# Reading a Minibinder Interface on a DUF177 Domain-Containing Protein

The target is a DUF177 domain-containing protein from Actinomyces.

Target sequence: MNDFVISLRDLPHQAGSVKEVELTVPAPADLGNAMIGAKPGSPVRMQATLTSMTDGVLVSGSAQVQIAGECGRCLDEISYEQDIDFSEMFFLPEVAAKLTEDSETEDADELLTISDEDSVDLEPVLRDALVLKLPFQPLCSDDCPGLCQECGQRLADLPADHHHEILDPRWSALRSLLEEE

Starting binder sequence: NRRRYRAIRRLLRVIRALLKEIIERTEGRDREADELLRRYRRMRERGDYTIETVISLLVEVMRVYRRVRRQ

Here is the predicted structure of the unmutated complex.
């Protein structure tokens, strides 16, 4: 059973009825992008209000997700807790079918629906909300200077006068001879 | 980004569902709701929405929904 699935059995269908839920579940392994995302297995805390609507159930709330990744410039580790707000509509299956049949646009694809077991899966809700928050190129700081192009060390860890003497090997033998005199 | 665009479209569906519920509950007589519905329709027709404008509209629509639900 998916840890993100919530039963609607104790939520009355009357429009305006509410149910509040709180859950803590392990983060899925693929939640995020290639550079940054939820730390796999870390606790995701979610607080949601489920509201009965004429066409289905509105899910609104917040989540706290442990984020892990690498800086896009210096590759240093990034770790922090991200607060996420979300709001999503889960349609009754019969309503979703009619919307898909009546729609000639892209709006009909990607509808979330209430399952045959009268439940909702919050994982897509979290996934979509997180994608809106995460940077495409994460940085450890806004002004990260990156890595030294010569040695690969983090510029932020190096003294301001850091540099490399670039010797042409064809000339190093001559330099050695001159220094002996 | 295709996933980000899909997430924004889902927020627009939330806005539409809330507006529909508001209009039904108030029988079309709430002036704030009428203004928000016009903003939603213009946003959909022009197609030039951003995450900021969609979230801003959602917040206002949710505020109106909670007001009318309490009445």

Every structure and every verdict below comes from computation, and no experiment stands behind any of them.

## Helix 1 beside the target's F91 and L111

Step 1 was the mutation R13L, in the middle of the binder's helix 1. In the parent, meaning the best design so far, R13 formed a hydrogen bond to the backbone of the target's D107, made a salt bridge with D109, and lay against L111, a loop residue. Given R13L, the variant was expected to surpass the parent in binding the target, so L13 was carried forward. The new leucine gave up those polar contacts and rested on F91, an aromatic residue on a target strand. Nearby, the binder's V14 also came into contact with the target's L58. A likely reason is that a nonpolar side chain suits the greasy surface of F91 better than a charged one does.

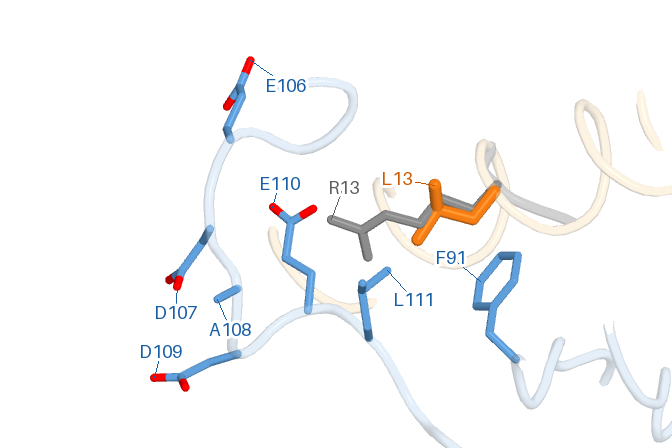
Close-up of R13L, with the old side chain in gray, the new one in orange and target residues including F91, D107, D109 and L111 in blue. In every panel, a dashed line is a polar contact in that particular model; some don't hold up in repeat predictions, and the text doesn't count them.

## Helices 1 and 3 around the target's M53, T54 and L58

Step 2 was E21Q, further along helix 1. In the parent, E21 sat against M53 and T54 in a target loop, and its side chain hydrogen-bonded to T54, both to the backbone and to the side chain. With E21Q, the complex was predicted to form far less readily, and the parent stayed in place. Yet Q21 kept the hydrogen bonds to T54 and its contact with M53. What went missing was the packing against T54, along with the contact between the binder's L18 and M53. Glutamine is nearly the same size as glutamate but has no charge, so the negative charge itself probably matters here. The contacts alone don't account for so large a drop.

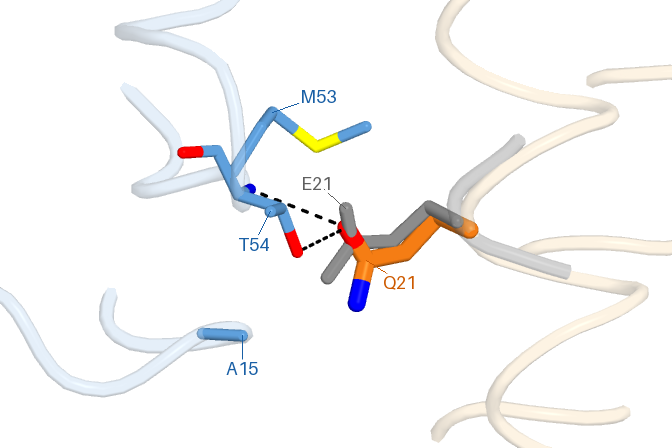
Close-up of E21Q near the target's A15, M53 and T54.

Step 3 was Y65F, on helix 3. Y65 packed against T51, a strand residue of the target. The Y65F variant was predicted to bind the target worse, and it was set aside. F65 still lay on T51 and even added a contact with M53, while the binder's V14 let go of the target's L58. The mutation removes only a hydroxyl group, which hints that this polar group was useful. No hydrogen bond from it was seen in the parent, however, so the contacts leave the result largely unexplained.

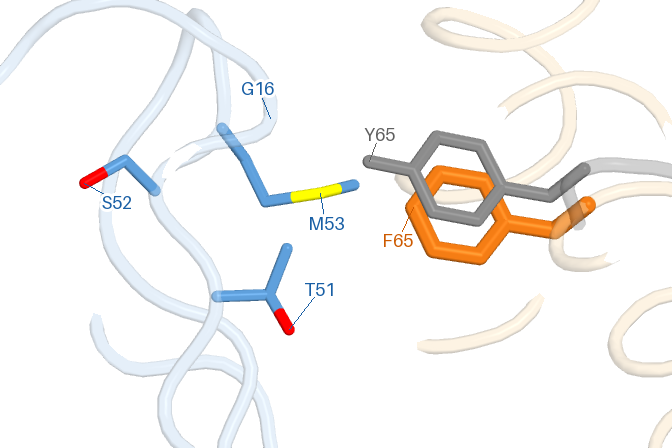
Close-up of Y65F near the target's G16, T51, S52 and M53.

Step 4 paired R6Q with E21K, both on helix 1. In the parent, R6 only grazed the target's D109 and E110, whereas E21 held T54 through hydrogen bonds and packed against M53 and T54. Relative to the parent, the pair seemed to disfavor complex formation strongly, again only as a prediction, and neither mutation was kept. The modelled complex was too uncertain for any new contacts to be read from it. Lysine reverses the charge at position 21, which may well have hurt, since merely neutralizing that residue had already been costly. The share owed to R6Q can't be separated out.

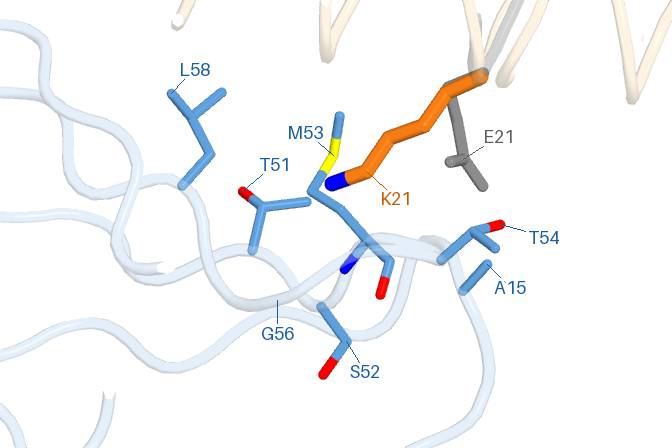
Close-up of E21K laid onto the earlier design's pose, near the target's M53, T54 and L58.

Step 5 was L18K, one helical turn before E21. The parent's L18 was buried against the target's M53 and L58, both nonpolar. When introduced into this binder, L18K was predicted to impair binding badly, so leucine remained. No trustworthy placement of K18 came out of the model, and its contacts are therefore unknown. The probable reason is simple: a charged lysine is a poor match for a greasy patch that leucine had filled.

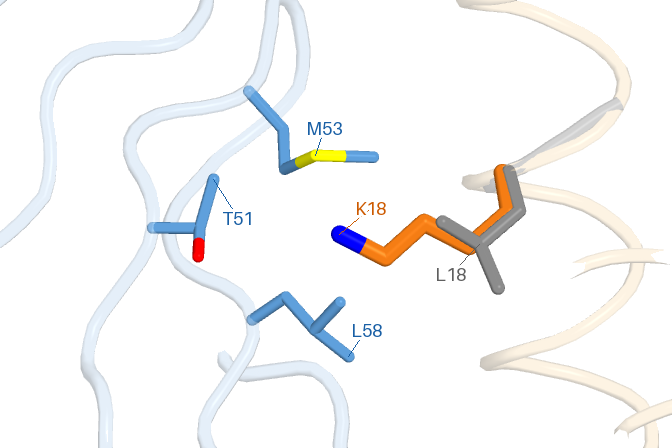
Close-up of L18K laid onto the earlier design's pose, near the target's T51, M53 and L58.

## The arginines of helix 1 facing the target's acidic residues

Step 6 was R9E, on the part of helix 1 that faces acidic target residues. In the parent, R9 made salt bridges with E106 and E110. Given R9E, the variant was expected to roughly equal the parent in binding the target, and the parent was retained. E9 had no lasting contact with the target, as one would expect of a negative side chain among negative neighbors. The binder's R10, however, picked up a salt bridge with E110. That replacement may be why the charge reversal cost so little.

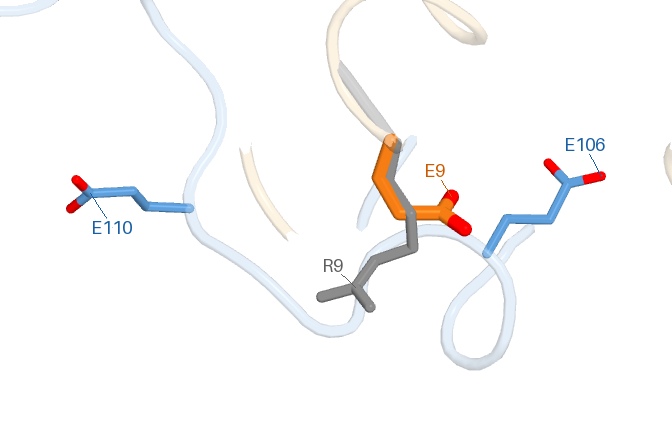
Close-up of R9E near the target's E106 and E110.

Step 7 returned to the same residue with R9Y, again replacing the arginine that bridged to E106 and E110. With R9Y in the binder, the complex was predicted to form about as readily as before, and the parent did not change. Y9 merely brushed T105. This time it was the binder's R6 that gained a salt bridge with E110, while R10 lost its packing against E88 and L112. As with R9E, a neighboring arginine may have made up for the missing charge.

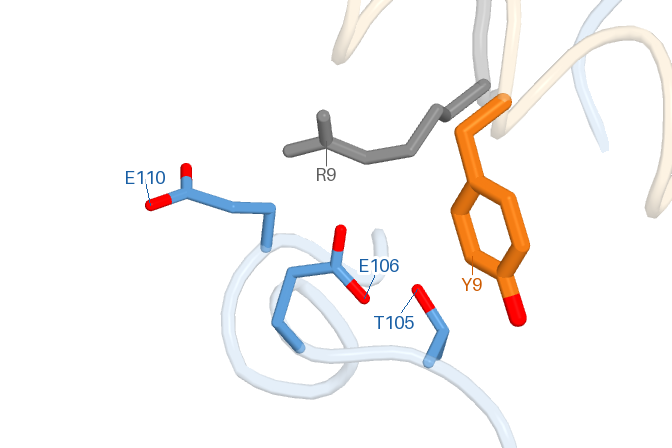
Close-up of R9Y near the target's T105, E106 and E110.

Step 8 combined R16M and L18W on helix 1. In the parent, R16 had only light contact with the target's L99 and E104, and L18 lay on M53 and L58. The double variant was predicted to bind the target much worse, and both mutations were dropped. The model gave no reliable pose, so it can't show where M16 or W18 would go. Tryptophan is nonpolar enough for this patch but far bulkier than leucine, so poor fit is a fair guess. Because R16M came along with it, the cause stays open.

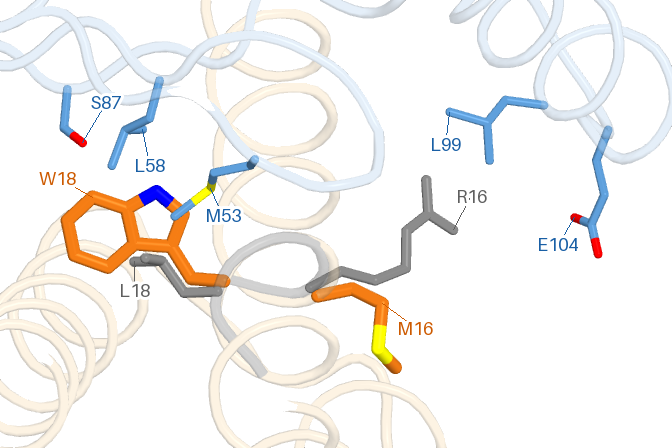
Close-up of L18W and R16M near the target's M53, L58, L99 and E104.

Step 9 combined R10K and L18E. The parent's R10 was among the busiest residues of the interface: it packed against E88 and L112, hydrogen-bonded to the backbone of E110, and formed a salt bridge with D128 on a target helix. L18 again covered M53 and L58. Relative to the parent, this pair seemed to disfavor complex formation by a wide margin, according to the prediction, and neither change was kept. Once more the modelled pose was too unsure to yield contacts. R10K preserves the positive charge, while L18E puts a negative one against nonpolar residues, so L18E looks the likelier culprit, though the pair was never split.

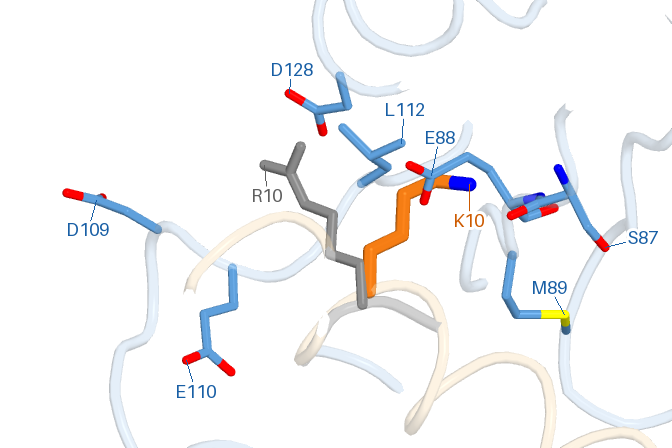
Close-up of R10K laid onto the earlier design's pose, near the target's E88, E110, L112 and D128.

## From the target's M89 strand to V131 and L132

Step 10 paired A17L on helix 1 with L58F on helix 3. In the parent, A17 sat against the target's M89, and the binder's own L58 just touched S87. When introduced into this binder, the pair was predicted to impair binding, and the parent was kept. L17 reached both M89 and F91, and F58 settled onto S87, so both positions gained contact. The losses lay elsewhere: R10 no longer bonded to the backbone of E110 or packed on L112, and V14 left M89. The larger side chains may have shifted the helices slightly, at the expense of their neighbors. Which of the two did more is unknown.

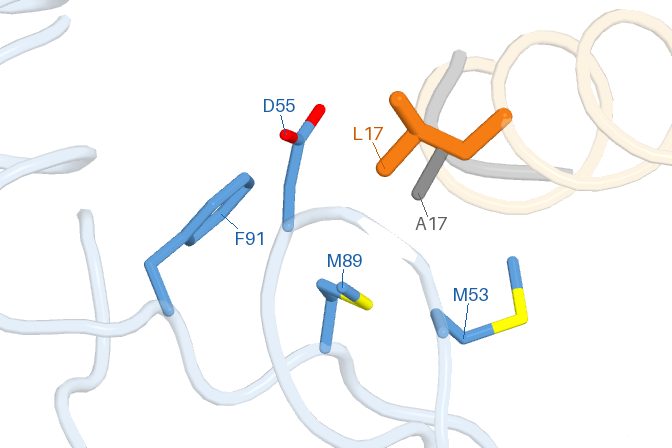
Close-up of A17L near the target's M53, D55, M89 and F91.

Step 11 paired R4A, near the start of helix 1, with R69V, near the end of helix 3. The parent's R4 hydrogen-bonded to the backbone of V131 and L132, on a target helix, while R69 lightly touched G16, V18 and T51. Given R4A and R69V, the variant was expected to fall short of the parent in binding the target, and it went no further. A4 barely reached V131 and L132, and V69 had no stable contact. The binder's R3 did gain a salt bridge with D128. Alanine's side chain is short and can't hydrogen-bond, which may explain part of the loss, but R69V can't be ruled out as a contributor.

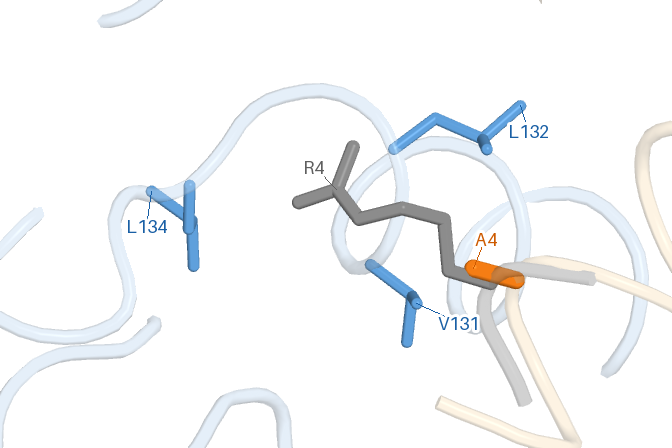
Close-up of R4A near the target's V131, L132 and L134.

Step 12 combined L13I and E24I, both on helix 1. L13, carried since the first step, packed against F91, and E24 hydrogen-bonded to T54. With both mutations in place, the complex was predicted to form more readily, so I13 and I24 joined the parent. I13 touched L111 as well as F91, and I24 exchanged the hydrogen bond for nonpolar packing against T54. V14 lost its contact with the target's L58. Isoleucine keeps position 13 nonpolar, in line with the earlier gain there, but the credit can't be divided between the two changes.

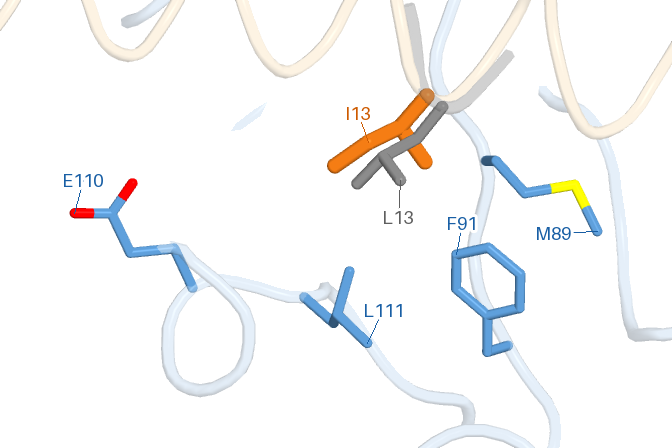
Close-up of L13I near the target's M89, F91, E110 and L111.

Step 13 combined I51L and I55Q on helix 3. I51 rested on the target's L132, and I55 had no steady contact with the target at all. The double variant was predicted to bind about equally well, and the parent was left unchanged. L51 still covered L132, and Q55 stayed clear of the target. The binder's R4 lost a hydrogen bond to the backbone of L132. Leucine and isoleucine are alike in size and polarity, which fits so small an effect.

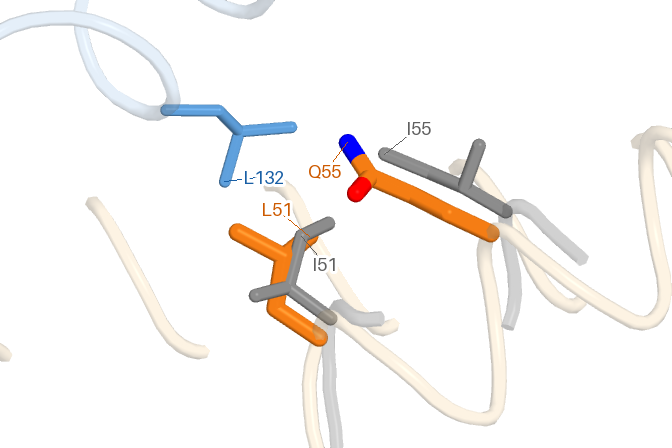
Close-up of I51L and I55Q near the target's L132.

## The target's M89 edge and the T54 loop

Step 14 paired V14T on helix 1 with R69L on helix 3. V14 lay against S87, E88 and M89, along a target strand, and R69 packed on G16. Relative to the parent, the pair seemed to favor complex formation, by the model's estimate, and both mutations were carried forward. T14 stayed against E88 and M89 and added a side-chain hydrogen bond to the backbone of M89, while L69 only skimmed G16 and T51. Elsewhere, R3 bonded to the backbone of G32, A17 reached F91, and E21 packed on T54, though R4 lost its bond to the backbone of L132. Threonine's hydroxyl, which valine lacks, plausibly helped, but R69L may have contributed too.

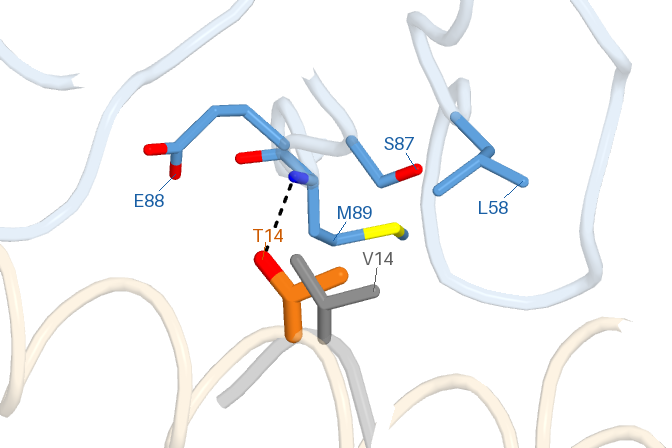
Close-up of V14T near the target's L58, S87, E88 and M89.

Step 15 combined E21Q with R31E, a change on helix 2. In the new parent, E21 still hydrogen-bonded to T54 and packed against M53 and T54, and R31 stood away from the target. When introduced into this binder, the pair was predicted to impair binding severely, and it was not kept. Q21 held on to M53 but lost its hydrogen bonds to T54. I24 also came off T54, and Y65 off T51, while R10 gained a salt bridge with E88. E31 made no steady contact. The missing charge at position 21 is the likelier cause, since R31 never touched the target, but this pair alone doesn't prove it.

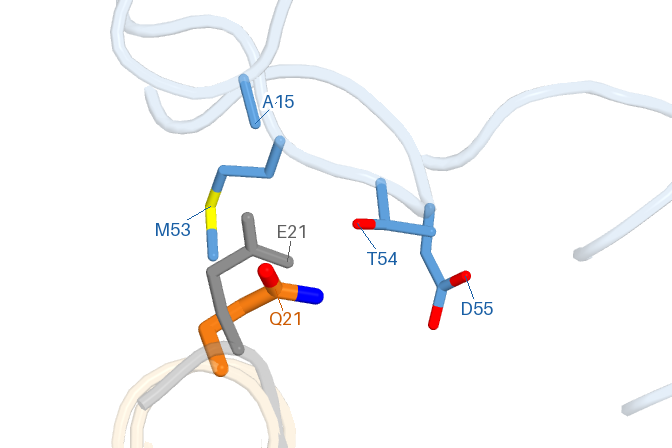
Close-up of E21Q near the target's A15, M53, T54 and D55.

Step 16 combined R10L and E21N. R10 had its full set of contacts with E88, L112, the backbone of E110, and D128, and E21 had its usual hold on T54 and M53. Given this pair, the variant was expected to fall far short of the parent in binding the target, and the parent stood. No dependable pose emerged. R10L removes a positive charge that faced acidic residues, and E21N leaves a shorter, uncharged side chain at position 21. Either could be damaging, and the test doesn't tell them apart.

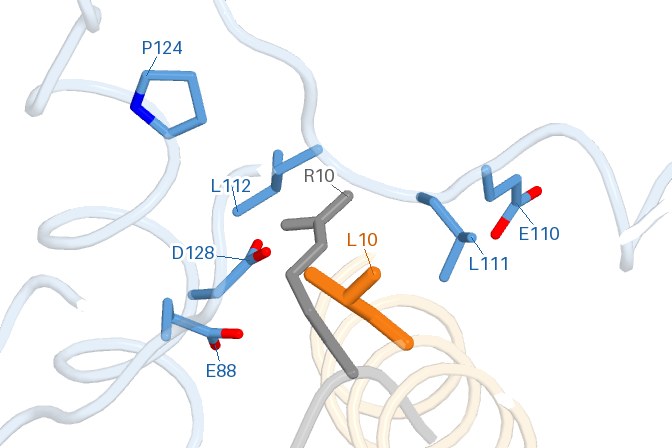
Close-up of R10L near the target's E88, E110, L112 and D128.

Step 17 combined L11T with E21Q. L11, on helix 1, packed against the target's L132, and E21 was engaged with M53 and T54 as before. With both changes, the complex was predicted to form far less readily, and neither was adopted. T11 lost touch with the target, while Q21 kept M53 and a hydrogen bond to T54. R3 let go of the backbone of G32, R9 lost a salt bridge with D107, and I24 left T54. Threonine is smaller and more polar than leucine, a weaker partner for L132, yet E21Q was present too, so the blame can't be assigned.

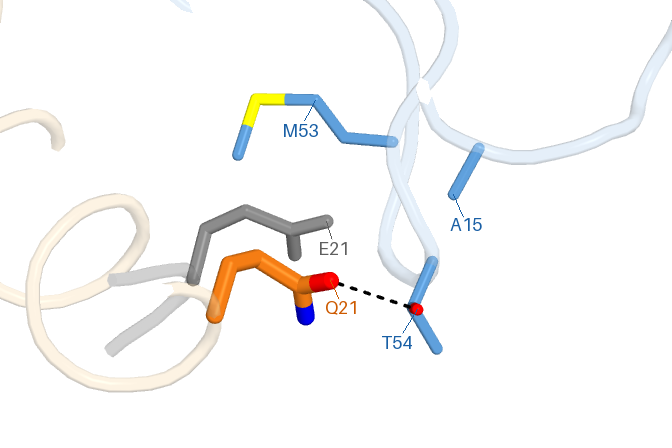
Close-up of E21Q near the target's A15, M53 and T54.

Step 18 was E21Q by itself, now in the parent carrying I13, T14, I24 and L69. E21 again packed against M53 and T54 and hydrogen-bonded to T54. The E21Q variant was predicted to bind the target far worse, and glutamate stayed. Q21 touched only M53. I24 lost T54, Y65 lost T51, and R10 gained a salt bridge with E88. With no second mutation to share the blame, the large predicted loss belongs to E21Q, just as it did in the earlier background. The lost charge is again the plainest explanation.

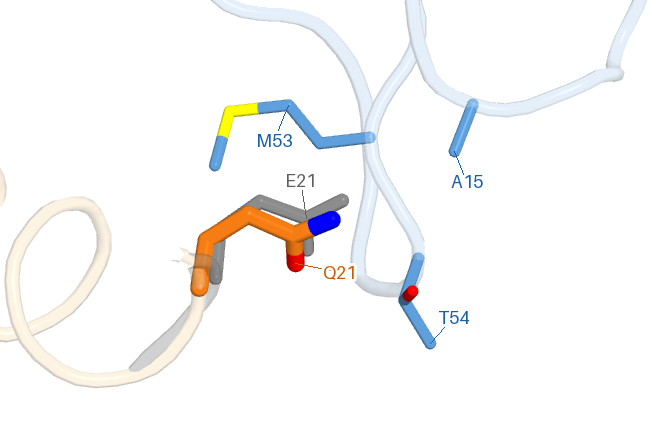
Close-up of E21Q near the target's A15, M53 and T54.

The best design overall was therefore the one from step 14, which differs from the start by R13I, V14T, E24I and R69L. It was predicted to bind far better than the starting binder.

Final binder sequence: NRRRYRAIRRLLITIRALLKEIIIRTEGRDREADELLRRYRRMRERGDYTIETVISLLVEVMRVYRRVLRQ

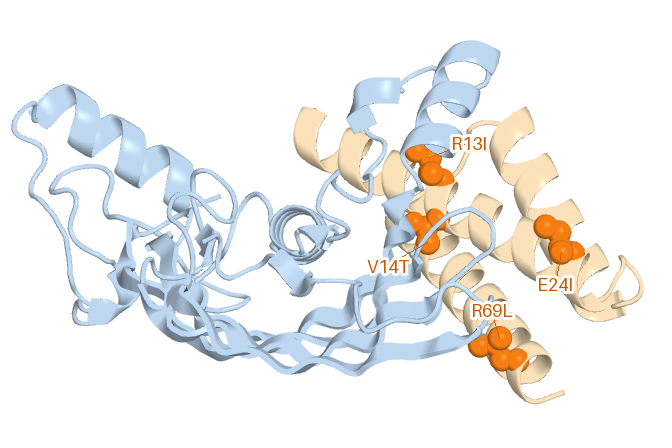
The whole final complex, with the target in pale blue, the binder in pale orange and the side chains that differ from the start shown as orange spheres.

## What this target wants from a binder

The predictions favor a helix 1 that carries most of the interface, with helix 3 in support. The firmest lesson concerns position 21. Glutamate belongs there, beside the target's T54 and M53, because glutamine alone was predicted to be very costly in two different backgrounds. Lysine and asparagine also did badly, though each came with a second mutation.

Position 18 calls for a leucine-sized nonpolar side chain over M53 and L58. Lysine failed there by itself, while glutamate and tryptophan failed in company. Position 13 should be nonpolar against F91 and L111: leucine outdid arginine by itself, and isoleucine was part of a further gain. Threonine at 14, isoleucine at 24 and leucine at 69 are also favored, but only as members of winning pairs.

The target's acidic residues, among them E110 and D128, suit arginines on helix 1, and R10 appears to be the central one. Its replacements were tested only alongside other damaging or suspect changes, so its importance is likely rather than shown. R9 is more forgiving, perhaps because its neighbors can step in. R4, reaching the backbone near L132, and L11, packing on L132 itself, are best kept until each is tested alone.

On helix 3, Y65 should keep its hydroxyl, for reasons the contacts don't reveal, and position 51 accepts either isoleucine or leucine against L132. What to avoid, then, is charge over the M53 and L58 patch, any loss of the negative charge at position 21, and extra bulk at positions 17 and 58 together, where new contacts came at the price of old ones.